Client: A phenylalanine on one of the target's strands stands out at this site, with aliphatic side chains and glutamates nearby. The target is CheW from Caldicellulosiruptor.

Its sequence is: MEQYLIFRLADEHYGLNVNNIENIEKLMPITRVPHTKEYVKGVINLRGEIVPVIDLREKIGVEKEDFGEETRILIVNWKSEFKVGLIIDEVLDVVYLSKEDFDQATRDRNEFKFSIAKYNGLLINIINLEDVLFEKTEEV

The starting minibinder, 77 residues long, is: NLSSEVLSEMLVEMLKRAKGKNRKEAKKIVKEVYKEFKKKYPEEFDMSEEEEEKMIKSALSTVIILPKEFLEEDENQ

This is the structural model for those sequences.
Amino acid sequence: MEQYLIFRLADEHYGLNVNNIENIEKLMPITRVPHTKEYVKGVINLRGEIVPVIDLREKIGVEKEDFGEETRILIVNWKSEFKVGLIIDEVLDVVYLSKEDFDQATRDRNEFKFSIAKYNGLLINIINLEDVLFEKTEEV
Amino acid sequence: NLSSEVLSEMLVEMLKRAKGKNRKEAKKIVKEVYKEFKKKYPEEFDMSEEEEEKMIKSALSTVIILPKEFLEEDENQ
């Protein structure tokens, strides 16, 4: 049984293990870094740390909503070494999920496969952080 | 505080020099570029040693996360 942050990208629901989440920030100005992929929006200077910001909606290929008051940047920490900001549309809940909450089925979104969990009648796409950060798909 | 313009210029230089390099080489490049920019824009880098170390470490993380064309990727890492 582990805690997951449940959040929204467009009309879909996603979950990420809280162990990967350091903080949740409101949207702030992002400094563009030229010659990077479109889903890399740039960097922020978060209290003296340079944190690259990735638009998770663009990365996964979900329709982008305009930024709003509910837009957040999830500050995630991978292997206690890399901080990355993930733009999401809304934080919904923090929940405990156990093995029984997970379906055997997966859900495809473009080249990504997500494990599925059920929570309060919702289907939650569970993110593997490495898969969304370091994909090995064709790059342009 | 480090301005957006100087930060962007520094990161672009780091990415350019780190293109095709492995992680060990990229780390050296990030430190080298940081020192060059600190020398060029001293007022922008008025920070403690602890803050400086955090910035250099996070800059390296940023360079590693960005597209492969800017860094040589260590296989299966």

Consultant: That is target F82, which meets binder helix 3, as do target I50 and P52. Binder helix 1 lies against target T31 to P34, V43 and I50. Every structure and outcome here is a computed prediction, with no laboratory measurement behind it. Each variant is built on and compared with the best design so far, the template.

Client: What comes of S61N with E69T? Binder S61 rests on target F82, and loop residue E69 grazes target H35.

Consultant: Predicted affinity is higher, so this becomes the template. N61 keeps F82 and hydrogen-bonds to the backbone of target E81, while T69 meets target F134. The longer amide may reach where serine cannot, but either swap could be responsible.

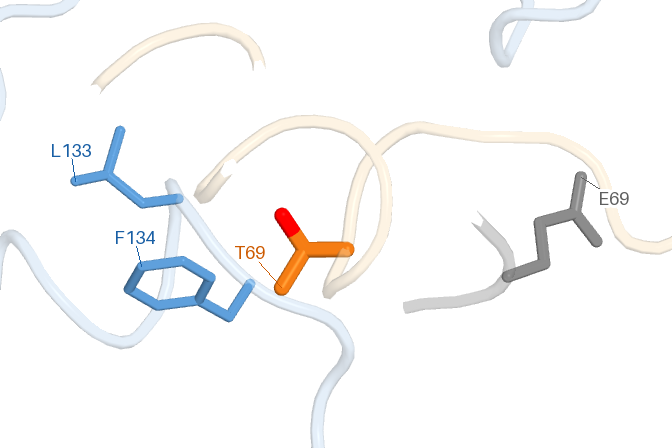
E69T near target L133 and F134, with the old binder laid onto the new pose, the old side chain gray, the new one orange and target residues blue. Throughout, dashed lines are the polar contacts of just the one model drawn; the description keeps to bonds found in a majority of the models.

Client: And T62W? This threonine touches target P52 and hydrogen-bonds to the I50 backbone.

Consultant: Predicted affinity is about the same, and the template stays. Tryptophan spreads over target V33, T36, V43 and P52 but gives up the hydrogen bond, so gain and loss may cancel.

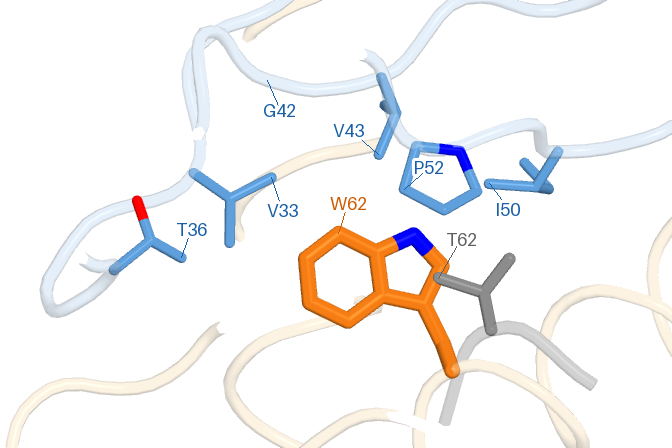
T62W among target V33, T36, V43, I50 and P52.

Client: Binder S58 sits against target E49 and I50, also bonding to the I50 backbone. What about S58V?

Consultant: The modelled interaction gets far weaker, with no reliable placement of the binder. Valine has no hydroxyl for that bond, and its branched shape may crowd the strand.

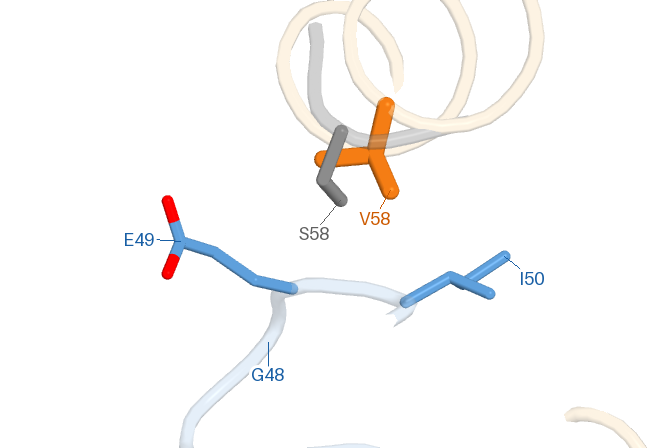
S58V beside target G48, E49 and I50.

Client: How do L7V and I65V fare? Binder L7 touches target T31, V43 and I50, and I65 touches target F82 and F134.

Consultant: The predicted effect is negative. V7 retains only I50, and V65 only F82. Both shorter side chains probably fall short of hydrophobic surface they used to cover.

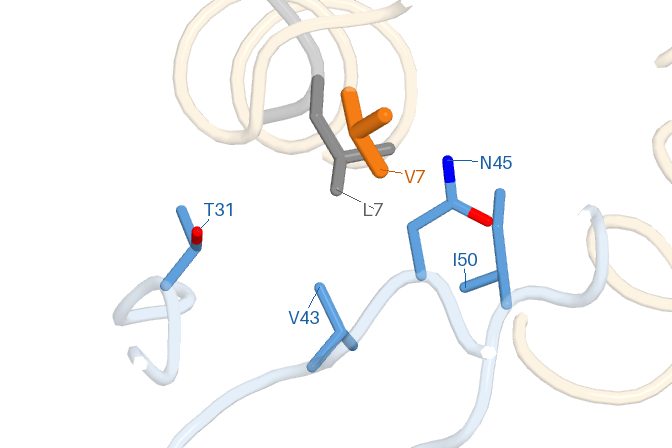
L7V with target T31, V43, N45 and I50.

Client: Suppose I65K comes with L66M. I65 lies on target F82 and F134, while L66 just brushes target V33 and P52.

Consultant: Predicted affinity is lower. M66 settles against V33 and P52, but K65 loses F134, and binder N61 and I64 come off F82. A charge among aromatic rings is a likely cost, though neither swap appears alone.

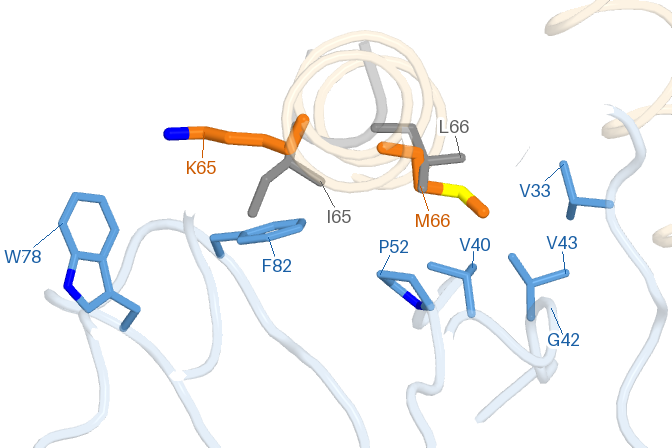
L66M and I65K near target V33, P52, W78 and F82.

Client: What of I64V and E72V? Binder I64 contacts target F82, and E72 contacts target K37.

Consultant: The predicted effect is roughly neutral, so the template is unchanged. Neither valine holds a steady contact, which suggests the old ones contribute little.

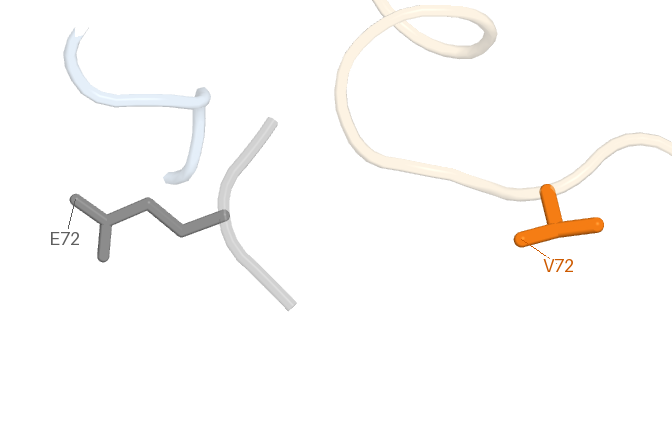
E72V, with the old binder laid onto the new pose and no target residue close enough to draw.

Client: Binder K54 bonds to the target R47 backbone and lies along E49. M55 touches target G48 and I50, with a backbone bond to G48. What happens with K54E and M55E?

Consultant: Predicted affinity is much lower, and no dependable bound arrangement emerges. The new negative charges may be repelled by target E49, and glutamate is a poor cover for I50.

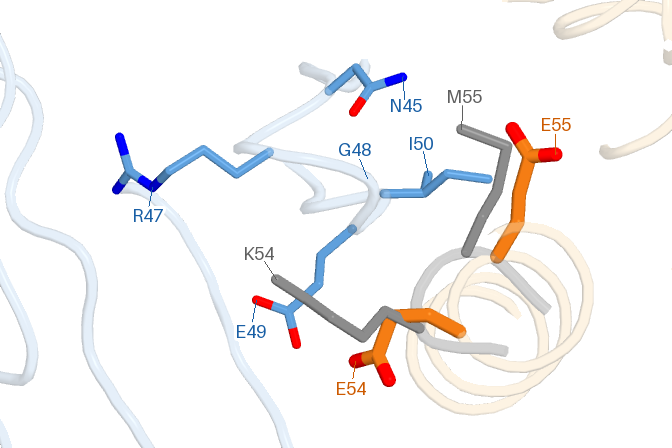
K54E and M55E by target R47, G48, E49 and I50.

Client: And M55R, at that same spot by G48 and I50, with E51D? Binder E51 only skims target G48.

Consultant: The modelled interaction is about as strong, and the swaps are not kept. R55 still touches I50, while D51 has no lasting contact. Arginine's aliphatic stem may stand in for methionine.

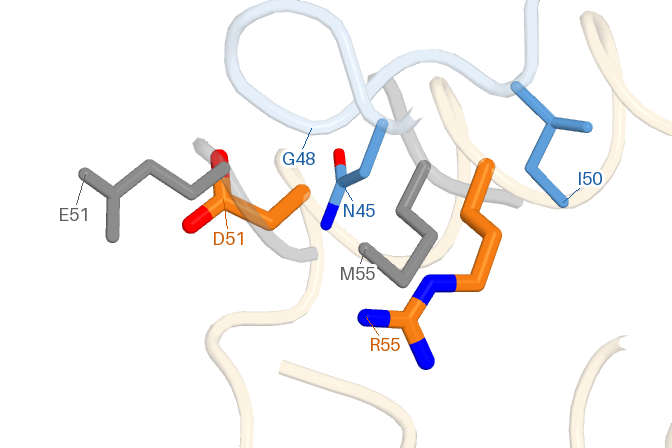
M55R and E51D near target N45, G48 and I50.

Client: How about K54W with L66D? That replaces the lysine at target R47 and E49, and the leucine grazing V33 and P52.

Consultant: The predicted effect is strongly negative, and the binder's position becomes uncertain. The bulky ring may fit poorly, or aspartate may be costly beside hydrophobic residues. The two cannot be separated here.

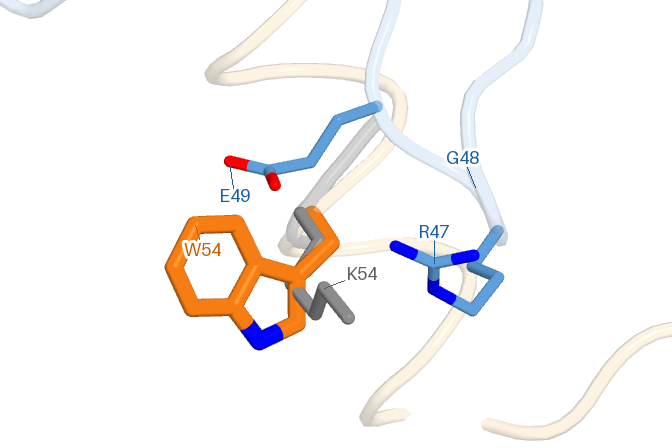
K54W by target R47, G48 and E49, with the variant laid onto the earlier design's pose.

Client: What do L7Y and S58D do? L7 covers target T31, V43 and I50, and S58 bonds to the I50 backbone.

Consultant: They make the modelled interaction much weaker, leaving no trustworthy pose. Tyrosine may be too large, and aspartate replaces a small hydrogen-bond donor with a negative charge beside target E49.

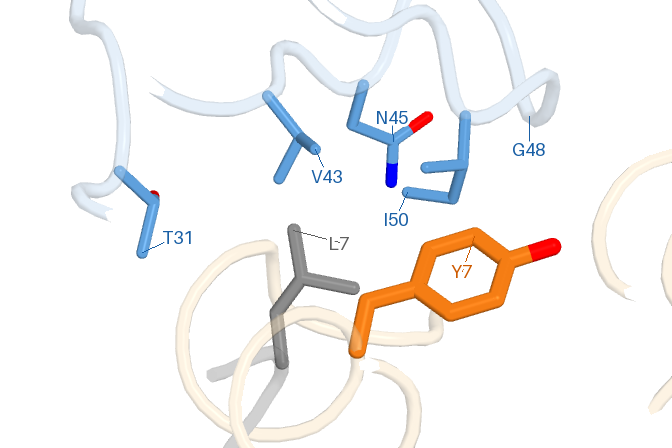
L7Y among target T31, V43, N45 and I50.

Client: Consider I65V with E75D. I65 touches target F82 and F134, while binder E75 has no steady partner.

Consultant: Predicted affinity is lower. V65 again misses F134, and binder I64 leaves F82. Since D75 has no steady partner either, the shortening at 65 is the likelier cause.

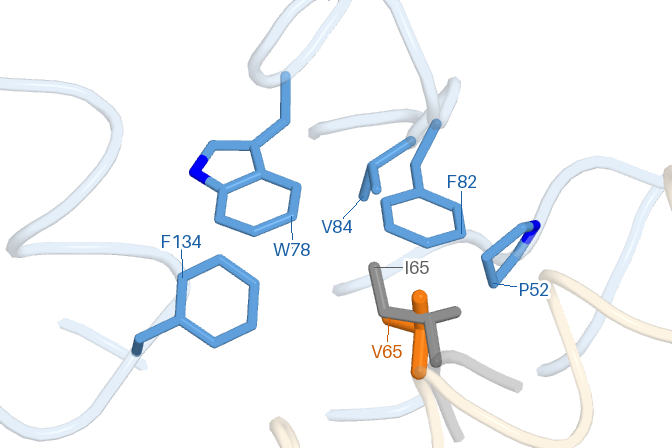
I65V with target P52, W78, F82, V84 and F134.

Client: And E51L with N61V? E51 hardly reaches target G48, whereas N61 touches F82 and bonds to the E81 backbone.

Consultant: Here the predicted effect is negative. L51 rests on G48 and V61 keeps F82, but the E81 bond and binder I64's contact with F82 disappear. Losing the amide plausibly outweighs the added packing.

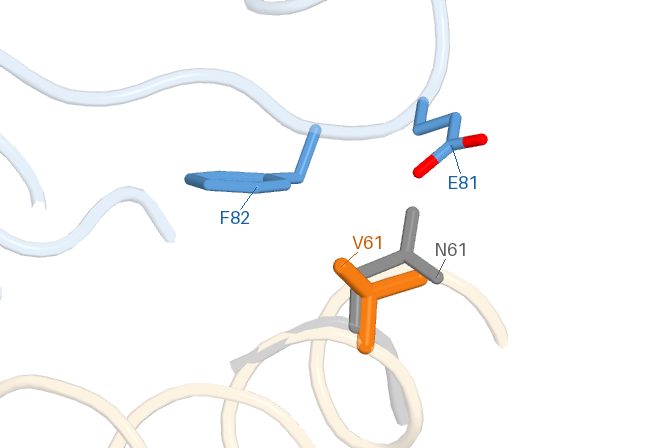
N61V beside target E81 and F82.

Client: What about Y34F and F70K? Binder Y34, in helix 2, has no steady target contact, and F70 lies on target V40 and I54.

Consultant: The modelled interaction gets stronger, giving a new template. F34 stays off the target, and K70 only brushes target K37. However, binder I65 gains target P52, L66 gains V40, and S4 bonds to T31. Helix 3 may seat better without the loop's ring, although an internal effect of Y34F is also possible.

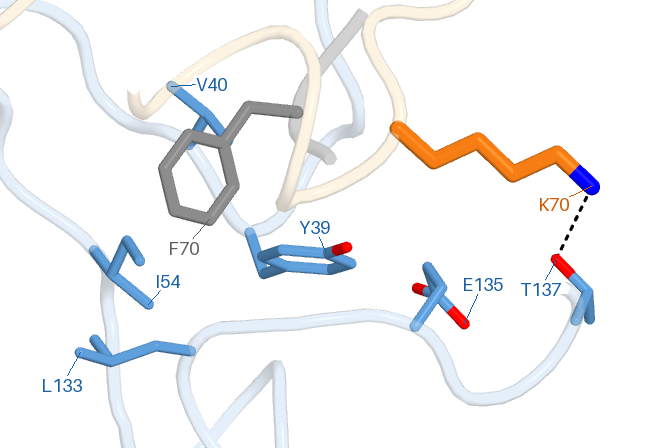
F70K near target Y39, V40, I54 and L133.

Client: In helix 1, L7 touches target T31, V43 and I50, and S8 bonds to the R32 backbone. How does L7A with S8F turn out?

Consultant: Predicted affinity is far lower, and the complex has no convincing arrangement. Alanine probably leaves a gap, while phenylalanine adds bulk and cannot make serine's bond.

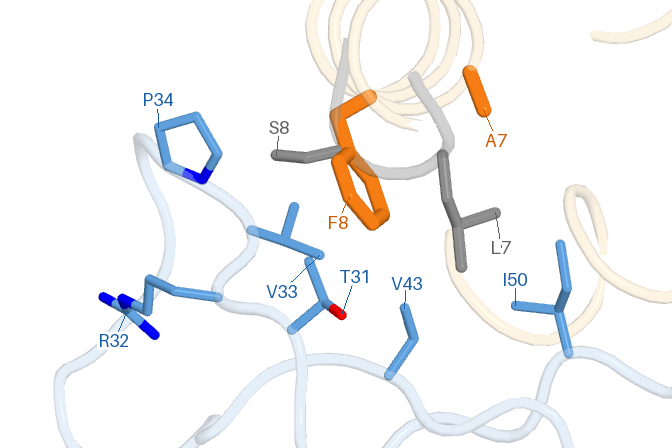
L7A and S8F with target T31, R32, V33, V43 and I50.

Client: What follows from K68G and D74V in the binder's tail? K68 grazes target E135, and D74 holds no steady contact.

Consultant: The predicted effect is positive, and both enter the template. V74 lies against target W78, F82 and F134. Binder L71 also reaches W78, and T69 forms a backbone bond with E135. Glycine may let the tail turn while valine covers the aromatic patch, but their shares are unknown.

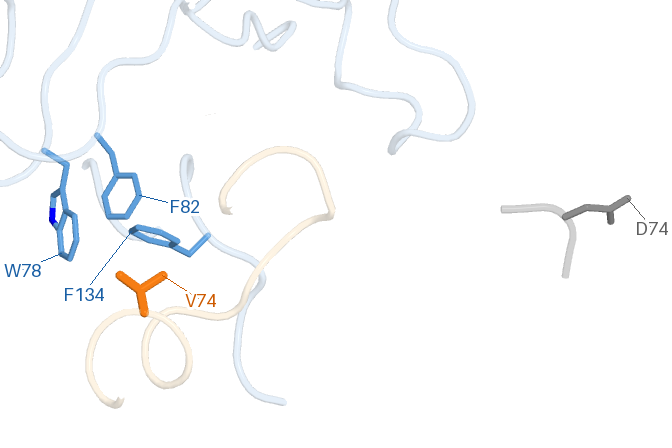
D74V by target W78, F82 and F134, with the old binder laid onto the new pose.

Client: And N61L alone, replacing the asparagine that touches target F82 and bonds to the E81 backbone?

Consultant: The modelled interaction gets weaker. Leucine touches both residues without the hydrogen bond, and binder V74 slips off F82. Together with the N61V variant, this suggests the polar bond matters.

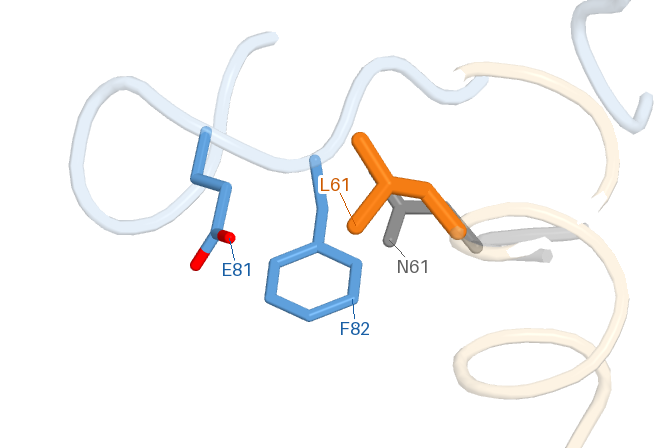
N61L next to target E81 and F82.

Client: Binder P67, at the end of helix 3, makes only glancing contact with target K37. What does P67L do?

Consultant: Predicted affinity is higher, and this becomes the template. L67 has no steady target contact, so the benefit looks indirect, perhaps a backbone freed from proline's ring. Binder I65 gains target V84, K70 forms a salt bridge with E130, and G68 takes over the E135 backbone bond from T69. Binder L71 leaves W78 and F134.

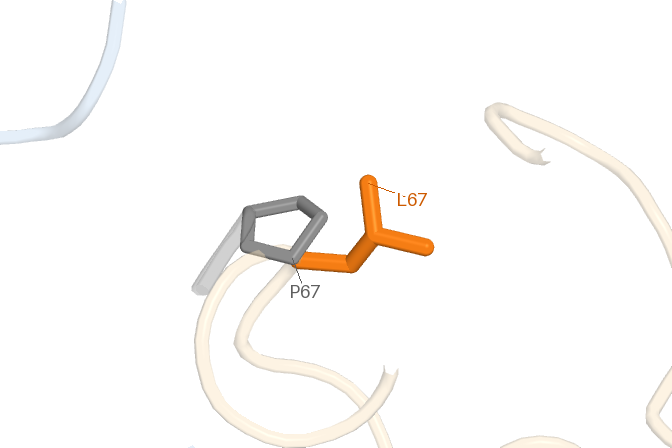
P67L, with no target residue near enough to draw.

Client: How about I65V with L66W? I65 now touches target P52, F82, V84 and F134, and L66 touches V40 and P52.

Consultant: The predicted effect is large and negative. V65 keeps P52 and V84 but loses both phenylalanines, and W66 shifts to target V33 and T36. Valine again seems too short, and tryptophan's bulk may add to the damage.

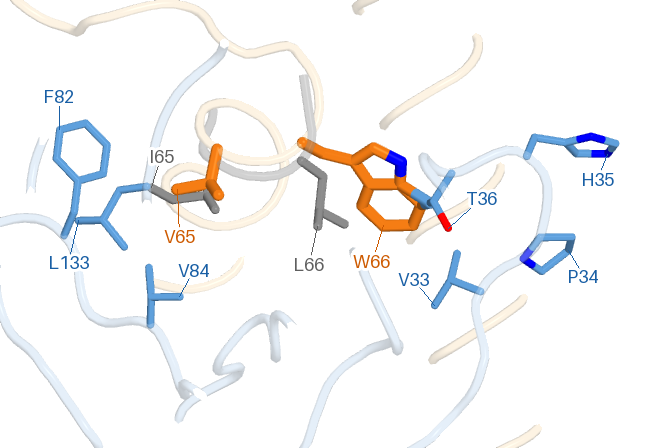
I65V and L66W among target V33, T36, F82 and V84.

Client: What of L7F with R23Y? L7 sits on target V43 and I50, and R23, in helix 2, forms a salt bridge with target E81.

Consultant: The modelled interaction gets far weaker. F7 still touches V43 and I50, but Y23 loses the salt bridge, and binder S4 and K54 lose their hydrogen bonds. The missing charge, a ring nudging the helices away, or both could explain it.

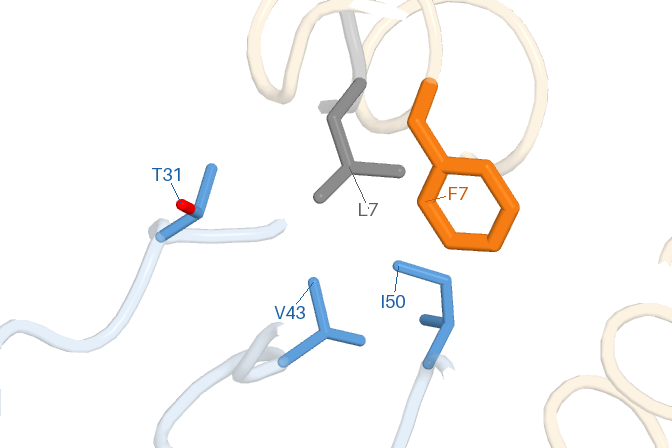
L7F beside target T31, V43 and I50.

Client: Which design is best overall?

Consultant: The one carrying Y34F, S61N, P67L, K68G, E69T, F70K and D74V. Its predicted affinity is far higher than the starting design's, and its interface is modelled with confidence.

Its sequence is: NLSSEVLSEMLVEMLKRAKGKNRKEAKKIVKEVFKEFKKKYPEEFDMSEEEEEKMIKSALNTVIILLGTKLEEVENQ

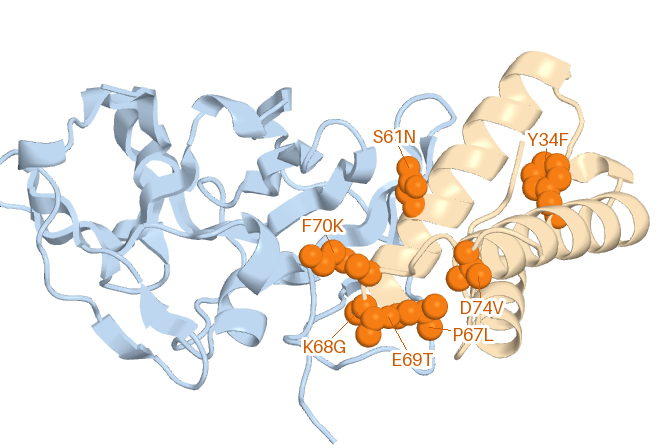
The whole final complex, with the target pale blue, the binder pale orange and side chains that differ from the start as orange spheres.

Client: So what does this target want from a binder?

Consultant: The predictions favor small polar side chains that bond to the target's backbone: binder S58 and T62 at I50, N61 at E81, and S8 at R32. Single swaps support this best at 58 and 61, while 62 tolerates tryptophan.

They also favor aliphatic residues of matching size: binder L7 on target V43 and I50, I65 among P52, F82, V84 and F134, and L66 on V40 and P52. Around these, binder K54, R23 and K70 meet target E49, E81 and E130, respectively. Leucine is preferred to proline at 67, and G68 with V74 helps, although V74's contacts do not persist in the final design. Positions 64 and 72 accept valine, and 55 accepts arginine.

The predictions argue against hydrophobic replacements at 58 and 61. On the less certain evidence of paired swaps, they also disfavor resizing L7, shortening or charging I65, putting aspartate or tryptophan at 66, and placing acids near target E49.